# Nanobody replacements at the p063 interface

Target, p063: MNRIVASAVRYNGITFSMPAPARHSDILRPLYDLSETTAICCEQGFLTDTGEFLGRIGAKQLVKDMSQPTIRDTHRTELFSEDLW

Starting nanobody, numbered sequentially along the chain: QVQLVESGGGVVQPGRSLRLSCAASGSTSGIYAMGWYRQAPGKQRELVASIRSSSGSTNYADSVKGRFTISRDNSKNTMYLQMNSLKPEDTAVYYCYAFYDLSLVSGRGDMINYWGQGTQVTVSS

Predicted complex (target, then binder):
Amino acid sequence: MNRIVASAVRYNGITFSMPAPARHSDILRPLYDLSETTAICCEQGFLTDTGEFLGRIGAKQLVKDMSQPTIRDTHRTELFSEDLW
Amino acid sequence: QVQLVESGGGVVQPGRSLRLSCAASGSTSGIYAMGWYRQAPGKQRELVASIRSSSGSTNYADSVKGRFTISRDNSKNTMYLQMNSLKPEDTAVYYCYAFYDLSLVSGRGDMINYWGQGTQVTVSS
Repeated sequence: MNRIVASAVRYNGITFSMPAPARHSDILRPLYDLSETTAICCEQGFLTDTGEFLGRIGAKQLVKDMSQPTIRDTHRTELFSEDLW
Repeated sequence: QVQLVESGGGVVQPGRSLRLSCAASGSTSGIYAMGWYRQAPGKQRELVASIRSSSGSTNYADSVKGRFTISRDNSKNTMYLQMNSLKPEDTAVYYCYAFYDLSLVSGRGDMINYWGQGTQVTVSS
């Protein structure tokens, strides 16, 4: 079964993630100190339980397709960590 | 929401100066950092300079150190880039950005990039 398990960002093929209940700011604040360009220019998304990175749009679709439980529906087409945890 | 408006671009001869401005409006208390990226035709967008909201710490690309100065006027919510000794390789569209931390204003844990529409700087004889 494929489901969202972590907040993640991806830059140049490298994924940085933190498991639930971490949010993107938990990743991005320290990432900014290490590399401003990585934090500013990365793609924000999520990691699945199979290790796949999905952007916010693809992750939203996966949550719908798999009927993964959510606690909020903040945006029509994009998933946010506040929707899950 | 934050809106960013750049101004001050133009066409200048090598060795001359320009000053770019970026006026931020809206909910600006969540801005974590601001700065400038530039993109020349056929090249990737690259960092020029940045300034941290809390500390005022600045960072510069090696190619502009000693020539460019970033500053911020907090009373006007405006950031400036003073560009001295301009070279043809500085020719690019310059984009103001703001890295916005929702956790500073709302308790939400996401961060948002805001970008201006860009201002053209052309250095040629």

All structures and binding effects here were computed predictions, not measurements.

## 1. S50H/F99V

The nanobody's S50, in CDR2, hydrogen-bonded to target E36, while F99, in CDR3, lay against target L28, Y32, A39 and I40. Compared with the starting nanobody, the first reference, this pair was predicted to be damaging.

H50 kept the bond to E36 and reached I40, but V99 only grazed I40. Framework Y37 also lost its hold on target T37. Valine probably left too much of the ring's space empty, although histidine may have contributed.

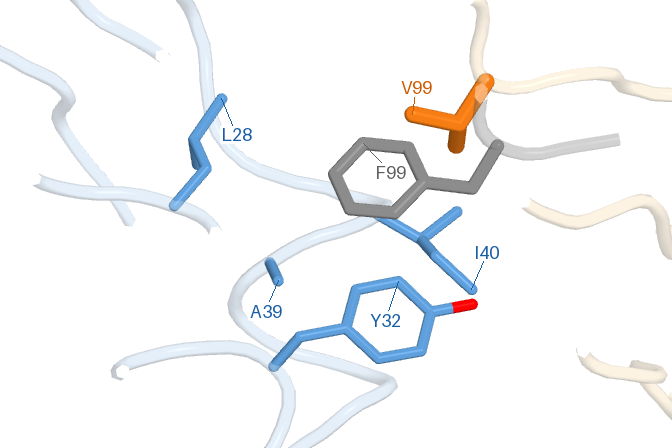
F99V beside target L28, Y32, A39 and I40, with the old side chain gray, the new one orange and target residues blue. Dashes in these pictures mark polar contacts in a single prediction; the text goes by what most predictions agree on, which may be fewer bonds.

## 2. S50N/F99V

This design paired asparagine at S50, the partner of target E36, with the same removal of the F99 ring. The prediction was severely damaging.

The nanobody could not be placed reliably, so no new contacts could be read. Since the valine was shared with design 1, asparagine seemed to suit that background less well than histidine.

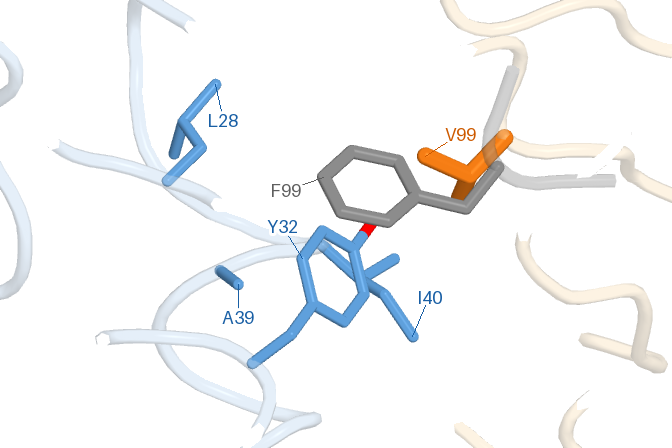
F99V with target L28, Y32, A39 and I40.

## 3. R52Q/G109L

R52 in CDR2 touched target Y32 and formed a salt bridge with D33. G109 in CDR3 used its backbone to hydrogen-bond with target H24 and S25. Replacing both was predicted to be damaging.

Neutral Q52 lost the salt bridge and hardly met Y32. L109 gave up the backbone bonds for glancing contact with R23 and E82. Either loss could have explained the result, as a leucine side chain has no polar groups to compensate.

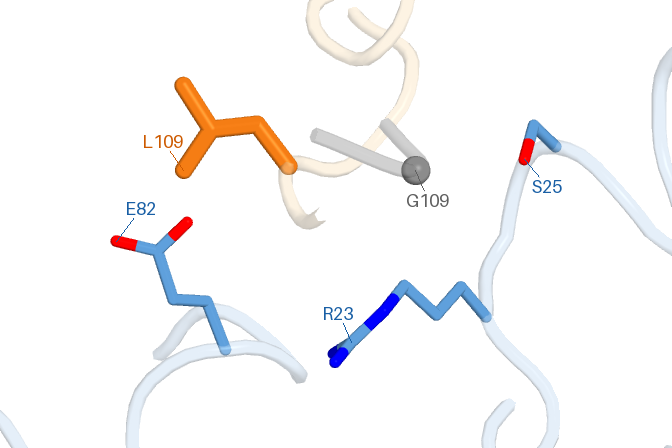
G109L near target R23, S25 and E82.

## 4. S103A/D110E

Within CDR3, S103 hydrogen-bonded to target R29. D110 bonded to target H24, formed a salt bridge with R56 and touched F80, close to the like charge of E82. These replacements were predicted to be tolerated, leaving the reference unchanged.

Alanine lost the bond to R29. The longer E110 kept the aspartate's partners and added hydrogen bonds to S81. Either the serine's bond mattered little or the glutamate offset its loss.

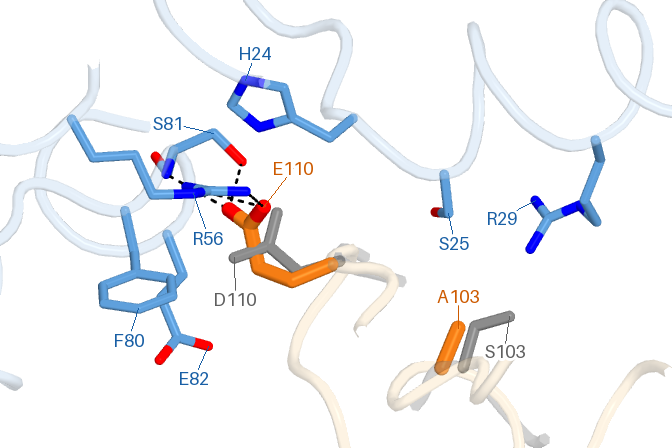
D110E and S103A with target H24, S25, R29, R56, F80, S81 and E82.

## 5. Y32M/Y97W

The nanobody's Y32, in CDR1, rested against target R29 and Y32, and its Y97, in CDR3, met target I40. The combination proved damaging in the prediction.

M32 retained only the target tyrosine, while W97 still touched I40. Nanobody Y37 lost target T37, and M111 lost its backbone bond to target Q44. The bulkier tryptophan may have shifted the interface, but the missing CDR1 ring was an equally plausible cause.

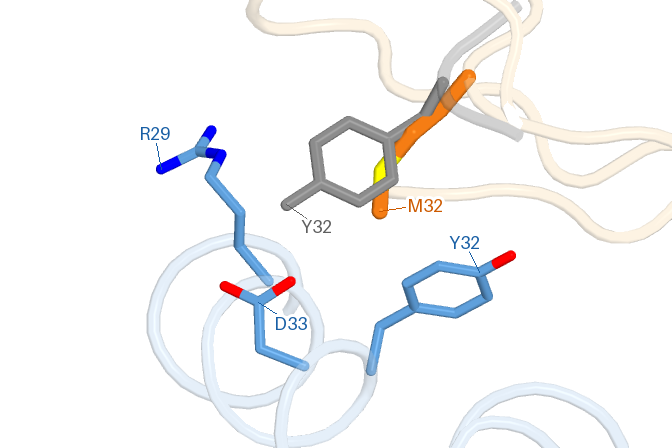
Y32M beside target R29, Y32 and D33.

## 6. F99V

Here only F99 changed, removing the ring that spanned target L28, Y32, A39 and I40. On its own, the replacement was predicted to be damaging.

V99 reached only Y32. This isolated a cost that designs 1 and 2 had suggested: valine, though hydrophobic, was apparently too short to cover this helical surface.

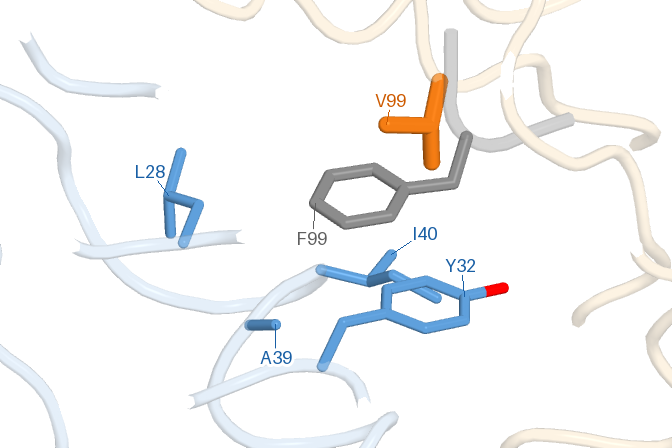
F99V alone, with target L28, Y32, A39 and I40.

## 7. G109D/M111L

G109 made its backbone bonds to target H24 and S25. Nearby in CDR3, M111 lay along target S25, L28 and R29, with its backbone bonded to Q44. A damaging effect was predicted for the pair.

D109 touched only R23 and lost the glycine's bonds. L111 kept S25, L28 and Q44 but no longer reached R29. The loop seemed less well seated, though the cost could not be assigned to either replacement.

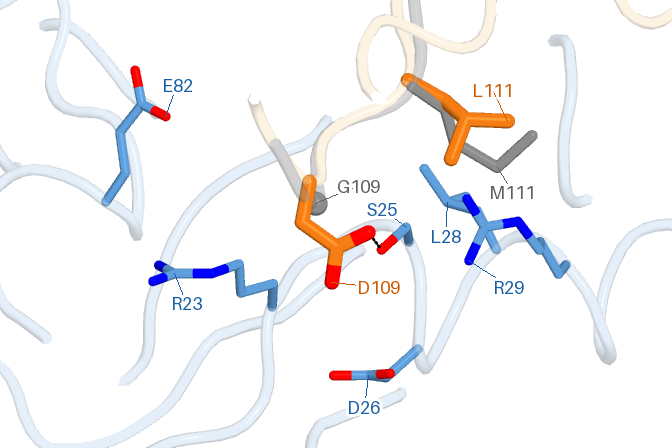
G109D and M111L among target R23, S25, D26, L28, R29 and E82.

## 8. R108E

R108 in CDR3 leaned against target E82. Reversing its charge was predicted to be tolerated, and the reference stayed the same.

E108 still touched E82 and found a salt bridge with target R72. With both kinds of charge nearby, this position could apparently accommodate either sign.

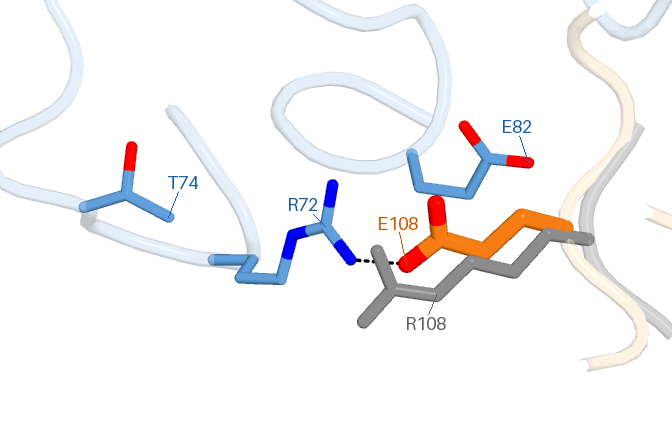
R108E near target R72, T74 and E82.

## 9. M111T

This design changed only M111, which contacted target S25, L28, R29 and Q44. Threonine was predicted to be damaging.

T111 kept L28 and made hydrogen bonds to the S25 backbone and to R56, but lost R29 and the Q44 bond. Nanobody F99 also slipped off target A39. The new polar contacts probably could not make up for methionine's long, flexible, nonpolar chain.

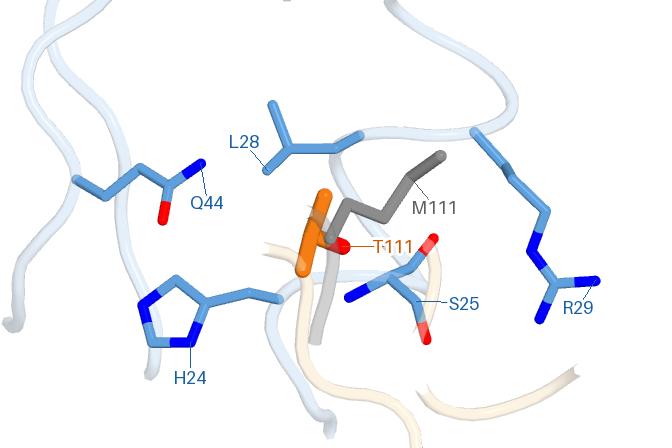
M111T with target H24, S25, L28, R29 and Q44.

## 10. G109V

G109, whose backbone bonded to target H24 and S25, became valine. This single replacement came out as damaging in the prediction.

V109 touched R23 and made a backbone bond to E82, but left H24 and S25. As with leucine, a nonpolar side chain seemed to displace the loop without restoring those bonds.

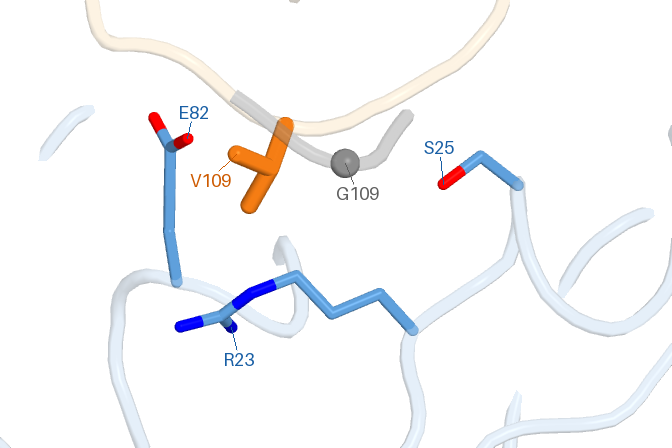
G109V beside target R23, S25 and E82.

## 11. A33P/G109P

Proline replaced both A33 in CDR1, which touched target Y32, and G109, the partner of target H24 and S25. The pair was predicted to be highly damaging.

No dependable binding arrangement emerged. Proline restricts the backbone and lacks an amide hydrogen, so it could have disrupted either loop.

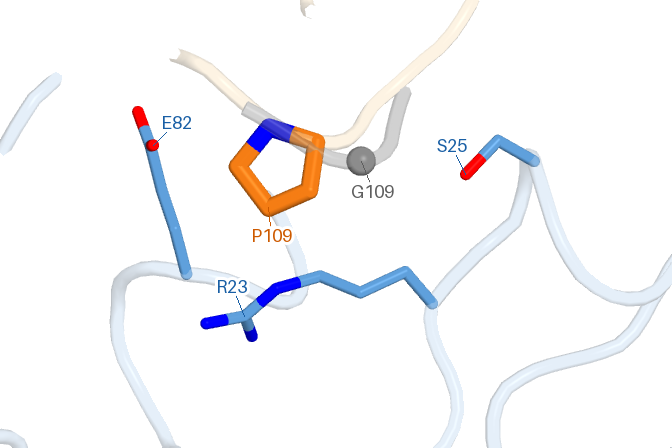
G109P near target R23, S25 and E82.

## 12. Y32Q/Y97V

The nanobody's Y32 contacted target R29 and Y32, and its Y97 contacted target I40. Exchanging both rings was predicted to be very damaging.

Again the placement was too uncertain to interpret. Removing aromatic surface at both sites plausibly cost too much packing, but their shares remained unknown.

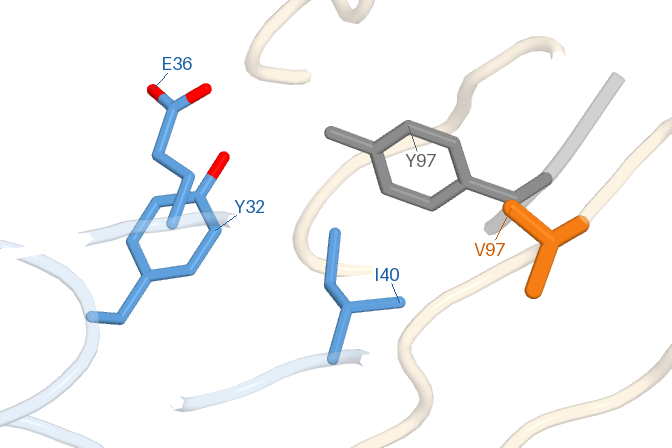
Y97V with target Y32, E36 and I40.

## 13. R52K/L104T

R52 touched target Y32 and paired with D33, whereas L104 in CDR3 had no consistent target contact. This design was predicted to be advantageous and became the reference.

K52 preserved both interactions, keeping the positive charge that glutamine had removed. T104 also had no consistent partner. The contacts therefore did not explain the gain or show which replacement supplied it.

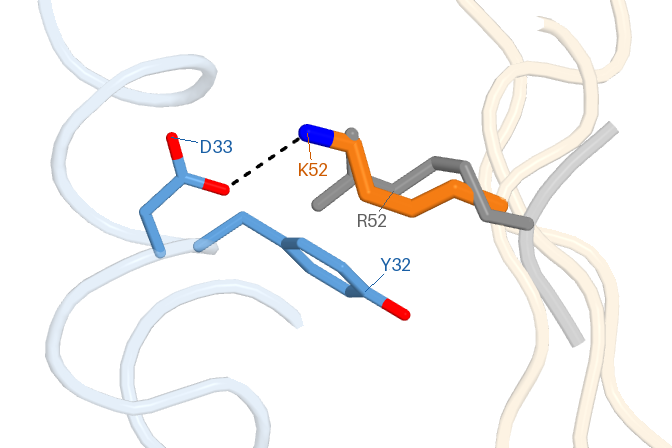
R52K beside target Y32 and D33.

## 14. N59Y/R108S

In the new reference, N59 in CDR2 touched and hydrogen-bonded to target E36, while R108 lay against target F80 and E82. The prediction for replacing them was damaging.

Y59 still touched E36 but lost the bond. S108 bonded to E82 but left F80. Because position 108 had accepted glutamate, the lost E36 bond was a reasonable suspect, although the short serine could also have mattered.

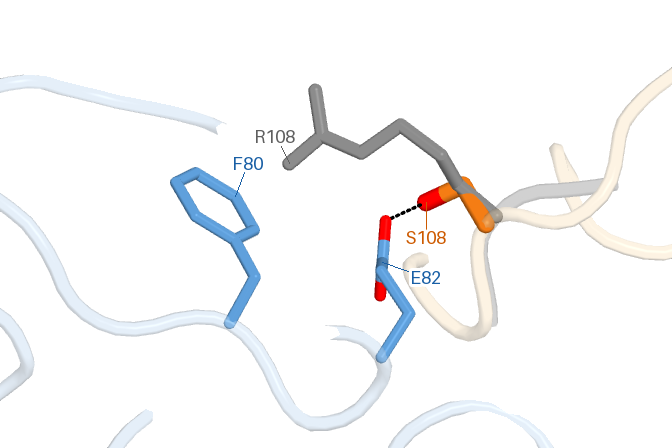
R108S with target F80 and E82.

## 15. Y97H/F99Y

Y97 now hydrogen-bonded to target Y32 as well as touching I40, and F99 covered target L28, Y32, A39 and I40. Together the replacements were predicted to be strongly advantageous, and both were carried forward.

H97 kept only I40. Y99 lost L28 but retained the other contacts and added a hydrogen bond to the A39 backbone. The nanobody's Y32 also gained a bond to target D33, and its L47 and S50 settled against E36. Tyrosine probably helped by adding a polar anchor while keeping the ring, but the smaller histidine may have eased the fit too.

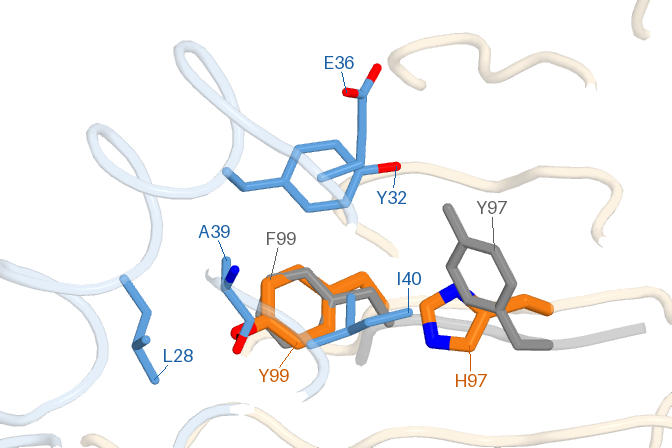
F99Y and Y97H with target L28, Y32, E36, A39 and I40.

## 16. G109D

G109 still made backbone bonds to target H24 and S25, and this time aspartate came without M111L. It was predicted to be advantageous and was kept.

D109 touched R23 and H24 and hydrogen-bonded to H24, S81 and the backbones of H24 and S25. Its own backbone bonded to R56 and E82. Nanobody R108 shifted toward target T74 and H75, and D110 gained a bond to Q44, while M111 lost R29.

This polar network apparently outweighed the nearby negative charge of E82. The contrast with design 7 could have reflected either the retained methionine or the replacements adopted since.

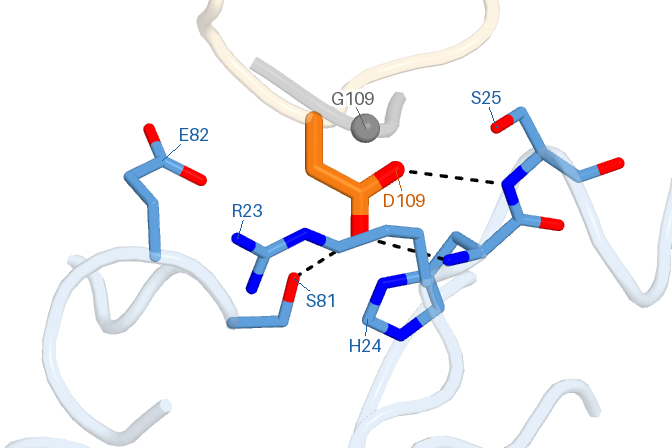
G109D with target R23, H24, S25, S81 and E82.

## The final design and what p063 favors

Design 16 was the best overall. It carried R52K/Y97H/F99Y/L104T/G109D and was predicted to be strongly advantageous over the start, with a confidently modelled interface.

Final nanobody: QVQLVESGGGVVQPGRSLRLSCAASGSTSGIYAMGWYRQAPGKQRELVASIKSSSGSTNYADSVKGRFTISRDNSKNTMYLQMNSLKPEDTAVYYCHAYYDLSTVSGRDDMINYWGQGTQVTVSS

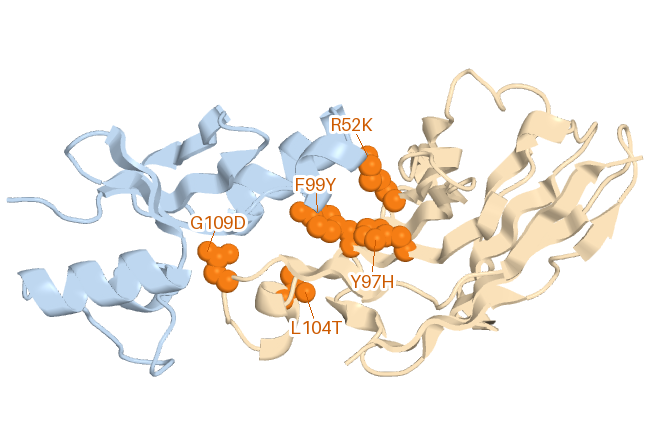
The final complex, with the target pale blue, the nanobody pale orange and side chains that differ from the start as orange spheres.

Against target Y32, A39 and I40, the predictions favored an aromatic residue at nanobody position 99, with tyrosine there and histidine at 97 the best pairing tried. Along the same helical face, they favored keeping tyrosine at nanobody position 32, a positive charge at 52 for target D33, and small hydrogen-bonding residues at 50 and 59 for target E36. These preferences came from paired replacements and were therefore less certain.

Around target H24, S25 and R56, the predictions favored aspartate at 109 in the final background, an acidic residue at 110, and methionine at 111 against target L28. Position 108 accepted either charge in the starting background.

They argued against valine at 99, threonine at 111 and nonpolar side chains at 109. Introducing prolines at both 33 and 109, or removing the rings at both 32 and 97, was also best avoided.